The target is a (2Fe-2S) ferredoxin domain-containing protein from Cyanophyceae.

Target sequence: MTHSDSNTPPRRRFVAICQNRSCLRSRSDQVLAAFQQHQSDTLMVAGSGCMGQCGSGPMVRVMPDGTWYCRVSPKDVPKIVTEHLENDRPVKRLLHPRFHPQFDASSFPQPPLSDQ

Starting binder: NRRRRRRRFRRLLREVMAPMREAMRTYVKQAKSERELRKKFSKPIEFFLELMRDTLEADGVPREEIEEMLREMEREMRAEYRRFLNEFRRRRRR

A model of the two together, with the target as the first chain:
Amino acid sequence: MTHSDSNTPPRRRFVAICQNRSCLRSRSDQVLAAFQQHQSDTLMVAGSGCMGQCGSGPMVRVMPDGTWYCRVSPKDVPKIVTEHLENDRPVKRLLHPRFHPQFDASSFPQPPLSDQ
Amino acid sequence: NRRRRRRRFRRLLREVMAPMREAMRTYVKQAKSERELRKKFSKPIEFFLELMRDTLEADGVPREEIEEMLREMEREMRAEYRRFLNEFRRRRRR
């Protein structure tokens, strides 16, 4: 097992968890608490207000990645931490379909191809 | 190109600032002193500047452009802090 101080440090990320009333009814306070146990020099976690998708709660955003997770339960948090935050593999089943369509990556609503 | 890099920088800045602003509203209501409020804001400011630096460096943005963007970002974050500090002072006068 490699020593932690000899490994490439994880990229800094900010995780925001919606604490609006509808998300709180779906245990987003427990989701926030679970993420907060992973705070570090490279991971900031905070509760936030309405993210505009209250029917799909609990909503979680990961920045700078631009990821929108929905219907996140407290038990999902270790998977997000390990797969996404530590290993750069977004947890596909939790991706919000409006912001992450099922189409392949080439149709993702991101970069204007012609500016480059 | 520079224009594309600046558009991406501004988008990420907006995405960071919105949830930070919501958290600041909570801190203003809960803090018991200006000292406590300052502590609640100083750590996030430093963290987000480094997050942005990491992102811009990974994107290959030239160092001079990075420093320019970070100065702009810091100015915006400190302006937000001043607005919340003024709000905190107003609430204590009522």

All structures and outcomes here are computed by a model, and none has been verified by measurement.

## Round 1

With A23V, F47M, F48Y and E50S, predicted affinity falls sharply. The binder's Phe47 normally lies against the target's Arg12, Arg13, Thr42, Leu43 and Met44, while its Phe48 meets target Phe14 and Met44. The variant cannot be placed reliably. Altering both rings may be responsible, but four simultaneous changes leave the cause open.

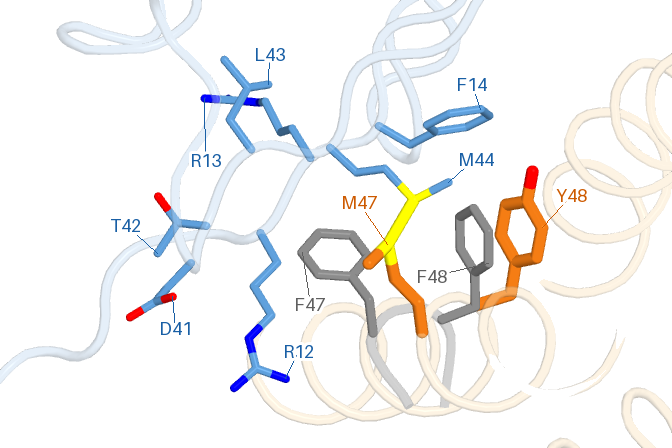
F47M and F48Y near target Arg12, Phe14 and Met44, with old side chains gray, new ones orange and target residues blue. Only one of the repeated predictions is pictured each time, with dashes for its possible hydrogen bonds; only those that persist from model to model count as bonds in the text.

## Round 2

The pair L12V and E50I underperforms in silico. Shortening the binder's Leu12 leaves it only grazing target Pro64, while Ile50 meets target Arg12 as glutamate did. Binder Glu15 gains target Met63, but binder Pro44 loses target Met44. Either change could carry the cost.

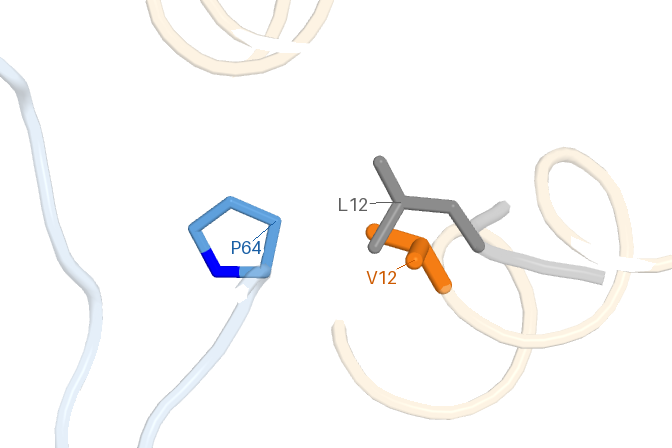
L12V beside target Pro64.

## Round 3

Computed binding goes down steeply with E15S, P44F, F47V and L51R, and no dependable complex emerges. Serine cannot keep the binder's Glu15 salt bridge to target Arg61. Binder Leu51 sits against target Arg12, Arg13 and Pro64, so an arginine there may meet charge repulsion.

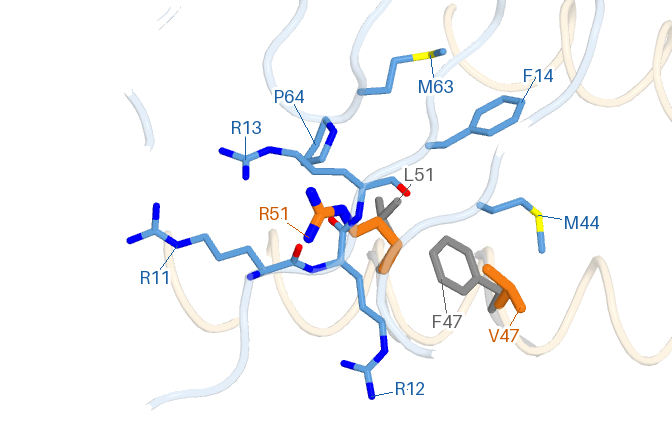
L51R and F47V laid onto the earlier pose, near target Arg12, Arg13 and Pro64.

## Round 4

Combining L12Y, P44F, F47V and D54Y ranks far lower, with no trustworthy placement. The binder gives up both its Phe47 ring and the Asp54 salt bridge to target Arg12. The new aromatic residues elsewhere apparently do not compensate.

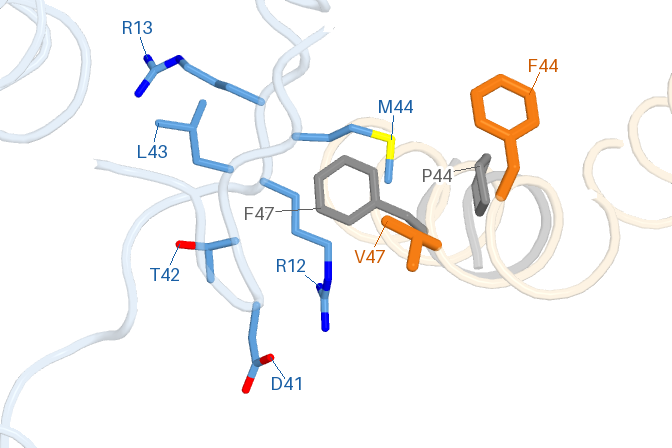
F47V and P44F laid onto the earlier pose, near target Arg12, Arg13 and Met44.

## Round 5

After K43D and F48E, predicted affinity decreases greatly and the binder's position is uncertain. Its Lys43 only brushes target Met44, whereas its Phe48 rests against target Phe14 and Met44. Putting a carboxylate on that nonpolar surface is the likelier problem.

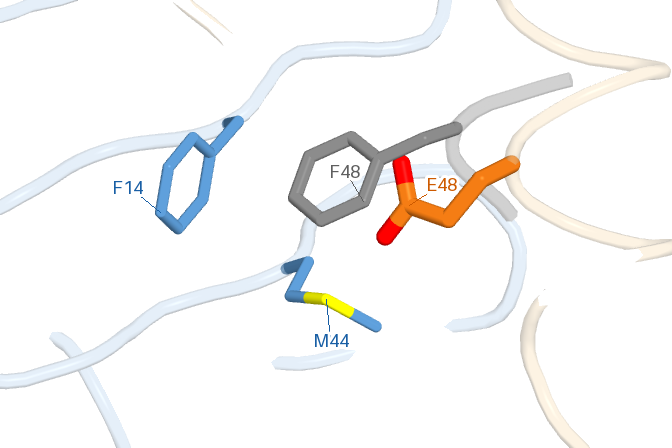
F48E laid onto the earlier pose, beside target Phe14 and Met44.

## Round 6

R4Q, E15Y, F47A and L51D together underperform badly in silico, yielding no reliable complex. The binder's Arg4 has no lasting contact to lose. The other changes remove its acidic partner for target Arg61 and strip hydrophobic bulk from two central positions, which probably matters more.

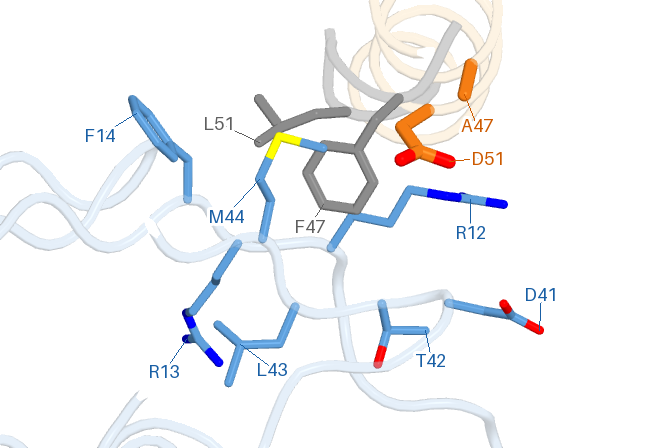
F47A and L51D laid onto the earlier pose, near target Arg12, Arg13 and Phe14.

## Round 7

For L12G, P44I, F47V and L51M, predicted affinity falls a long way. The binder shifts: its Gly12 loses target Pro64, its Ile44 only skims the surface, and its Val47 retains just target Met44. Binder Met51 adds target Phe14 and Met63 to leucine's partners, but this apparently cannot offset the losses.

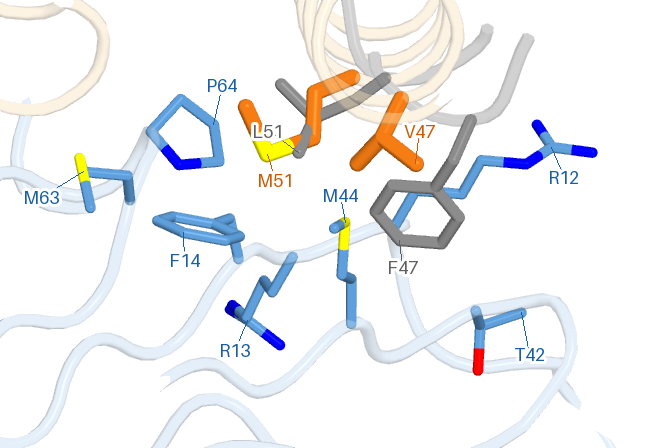
L51M and F47V near target Arg12, Phe14, Met44 and Met63.

## Round 8

With P19Y and R78M, computed binding goes up, and this variant becomes the parent sequence. Binder Tyr19 keeps proline's contact with target Phe14 and extends to target Ala46. Binder Glu22 gains a hydrogen bond to the target's Gly49 backbone, although binder Pro44 loosens from target Met44. Position 78 stays out of contact, suggesting that position 19 drives the gain, perhaps also because removing proline favors the helix.

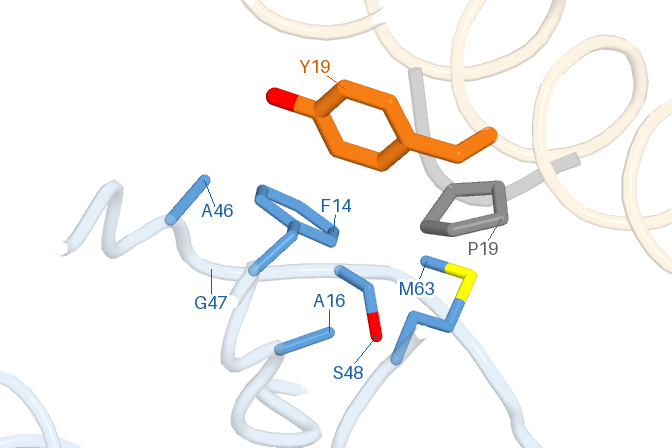
P19Y near target Phe14 and Ala46.

## Round 9

E15D with F48E ranks much lower than the new parent sequence, and the model finds no convincing arrangement. Aspartate shortens the binder's reach toward target Arg61 and Met63, while glutamate again replaces the ring beside target Phe14. Both changes are plausible liabilities.

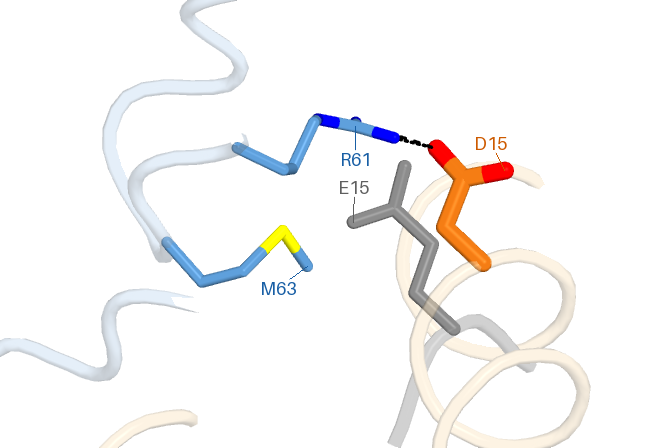
E15D near target Arg61 and Met63.

## Round 10

Predicted affinity decreases steeply with K43F and F47L. The binder docks differently: its Phe43, previously a lysine with no lasting contact, takes over target Arg12, Arg13 and Met44, while its Leu47 moves to target Phe14 and Pro64. This suggests that the patch attracts an aromatic ring, even at the expense of the overall fit.

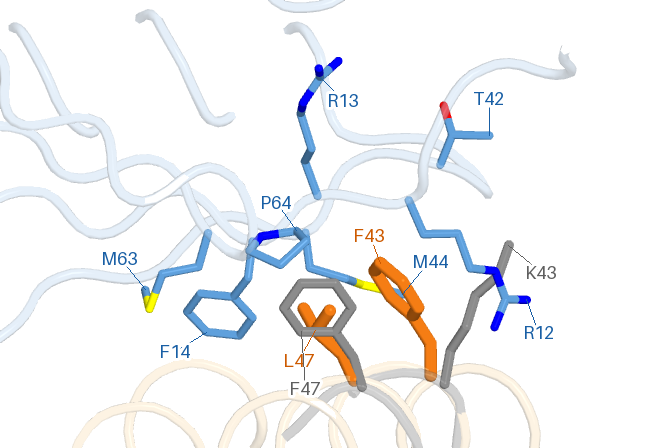
F47L and K43F near target Arg12, Phe14 and Met44, with the old binder laid onto the new pose.

## Round 11

The variant carrying P44L and E50A outperforms in silico and becomes the parent sequence. Binder Leu44 lightly reaches target Phe14 as well as Met44, and Ala50 still meets target Arg12, so that contact needs no acid. The binder shifts, bringing its Val16 onto target Met63 and its Tyr19 from target Ala46 to Ala16 and Ser48. Replacing another helical proline may help, though neither change is tested alone.

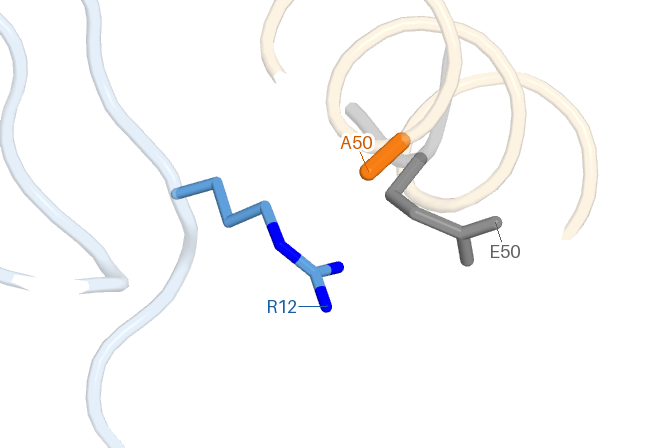
E50A beside target Arg12, with the old binder laid onto the new pose.

## Round 12

L12Q and L51M leave predicted affinity about the same, so the parent sequence stays. The binder's Gln12 gives up weak contacts with target Met63 and Pro64, while its Met51 keeps leucine's partners and adds Met63. Methionine seems an acceptable hydrophobic substitute, although opposing effects could be cancelling.

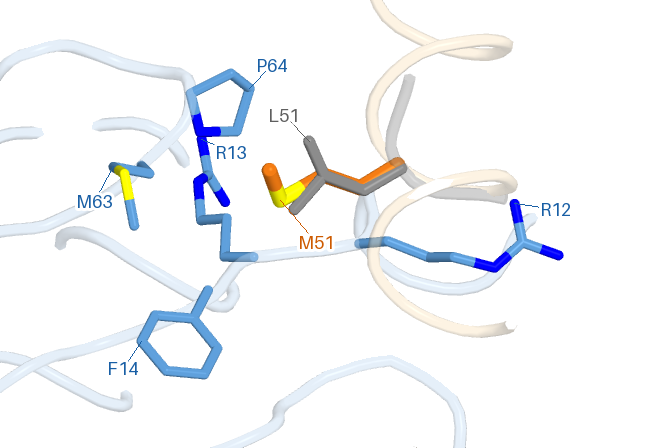
L51M near target Arg12, Arg13, Met63 and Pro64.

## Round 13

Computed binding goes down sharply with E15D and F48W. Binder Asp15 keeps the salt bridge to target Arg61 but, like binder Val16, loses target Met63. The larger Trp48 now touches both target Phe14 and Met63, and binder Thr55 gains target Pro64. Tryptophan may crowd its neighbors, but the contacts do not clearly explain so large a drop.

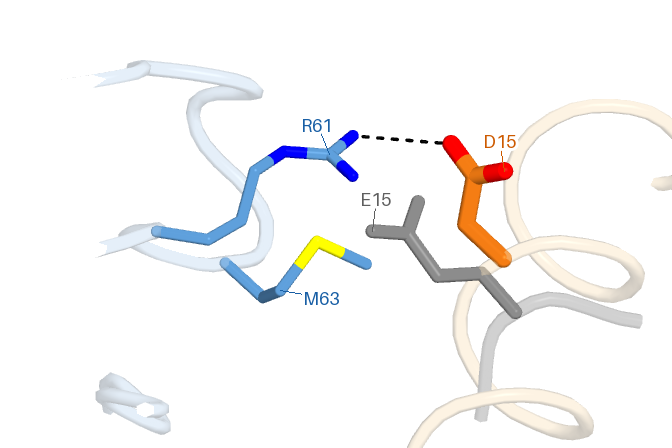
E15D beside target Arg61 and Met63.

## Round 14

With V16T, Y19T, E22G and T26H, predicted affinity rises, giving a new parent sequence. Binder His26 meets target Gln19, Gly47 and Ser48, where threonine had no lasting contact. Binder Gly22 forms a backbone-to-backbone hydrogen bond with target Gly49, and binder Leu44 settles against target Phe14.

The smaller Thr19 retains only target Phe14 and Met63, while binder Thr16 and Glu15 loosen from Met63. Smaller side chains may let this helix approach the target more closely, but no single change can be credited.

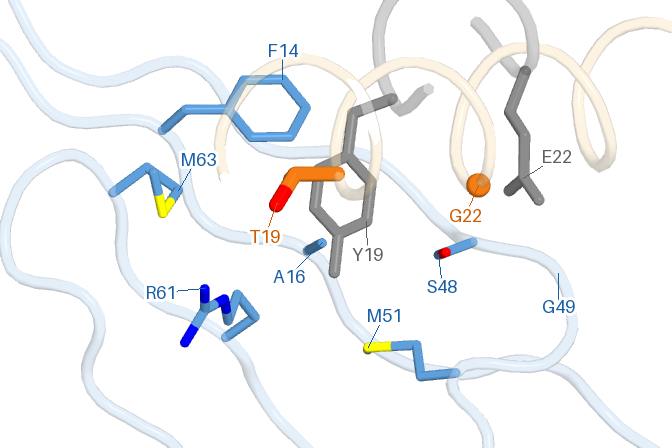
Y19T and E22G near target Phe14, Gly49 and Met63.

## Round 15

L44V plus L51K ranks far lower. The binder's shorter Val44 keeps target Met44 but no longer reaches Phe14. Its Lys51 loses target Arg13 and only grazes Arg12 and Pro64, consistent with a positive charge fitting poorly beside arginines.

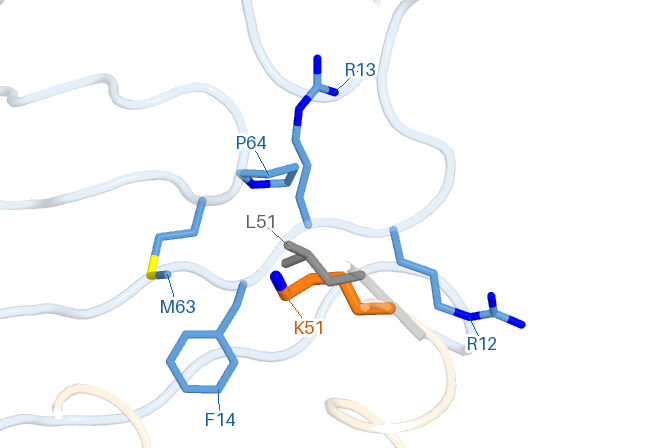
L51K near target Arg12, Arg13 and Pro64.

## Round 16

Predicted affinity decreases heavily with A23R and D54K, and the binding mode becomes uncertain. Binder Ala23 lies close to target Phe14, Ala46, Gly47 and Ser48, probably leaving little room for arginine. Binder Lys54 reverses the charge that paired with target Arg12.

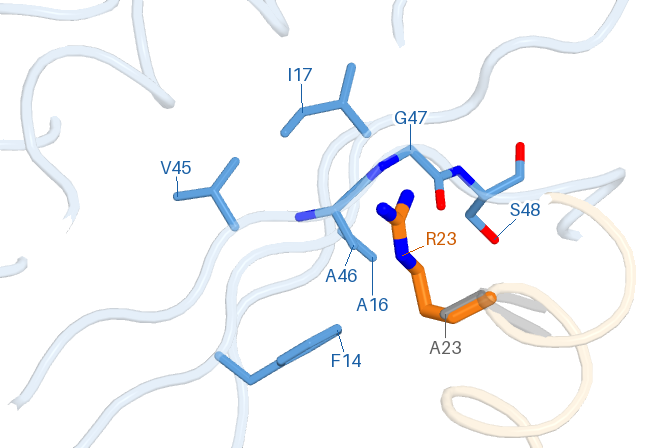
A23R laid onto the earlier pose, near target Ala46, Gly47 and Ser48.

## Round 17

R11L and L51Y together underperform in silico. Binder position 11 makes no lasting contact either way, while Tyr51 trades target Arg12 and Arg13 for Met63, keeping Pro64. Despite small gains elsewhere, the binder loses its hydrogen bond to target Gly49 and its contacts with target Ser48 and Thr42. The bulky ring may disturb the seating of both helices.

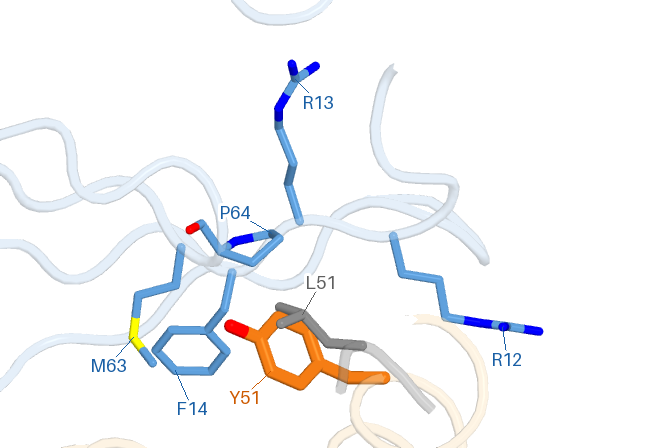
L51Y near target Arg12, Met63 and Pro64.

## What the predictions favor

The best design comes from round 14 and carries V16T, P19T, E22G, T26H, P44L, E50A and R78M. It ranks far higher than the starting binder, and its interface is modelled with confidence.

Final binder: NRRRRRRRFRRLLRETMATMRGAMRHYVKQAKSERELRKKFSKLIEFFLALMRDTLEADGVPREEIEEMLREMEREMMAEYRRFLNEFRRRRRR

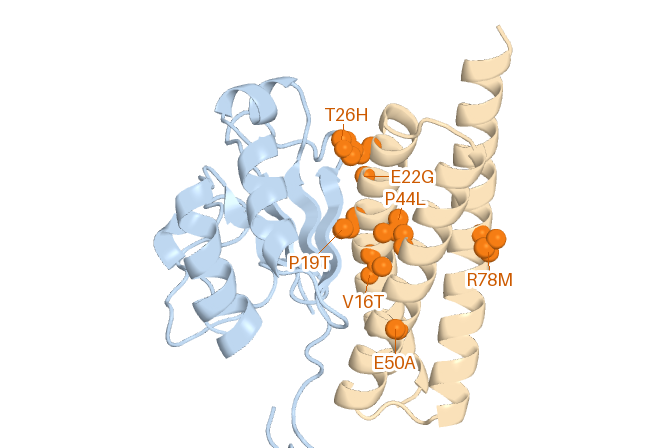
The final complex, with the target pale blue, the binder pale orange and side chains that differ from the start as orange spheres.

On the binder's second helix, the predictions favor a hydrophobic face: Leu44 against target Phe14 and Met44, Phe47 across target Arg12 to Phe14 and Thr42 to Met44, and Phe48 against target Phe14. Binder position 51 suits leucine or perhaps methionine. Beside target Arg12, alanine suffices at binder position 50, while Asp54 supplies a salt bridge.

On the binder's first helix, they favor compact residues at 19, 22 and 23, with Thr19 against target Phe14 and Met63 and the Gly22 backbone bonded to target Gly49. Binder His26 covers target Gln19, Gly47 and Ser48, and binder Tyr27 meets target Ala46.

The predictions discourage replacing either phenylalanine, Glu15 or Asp54 in the binder, putting a charge or a large ring at 51, and enlarging Ala23. Because every round combines changes, these preferences are inferred from patterns, and none is established for a position alone.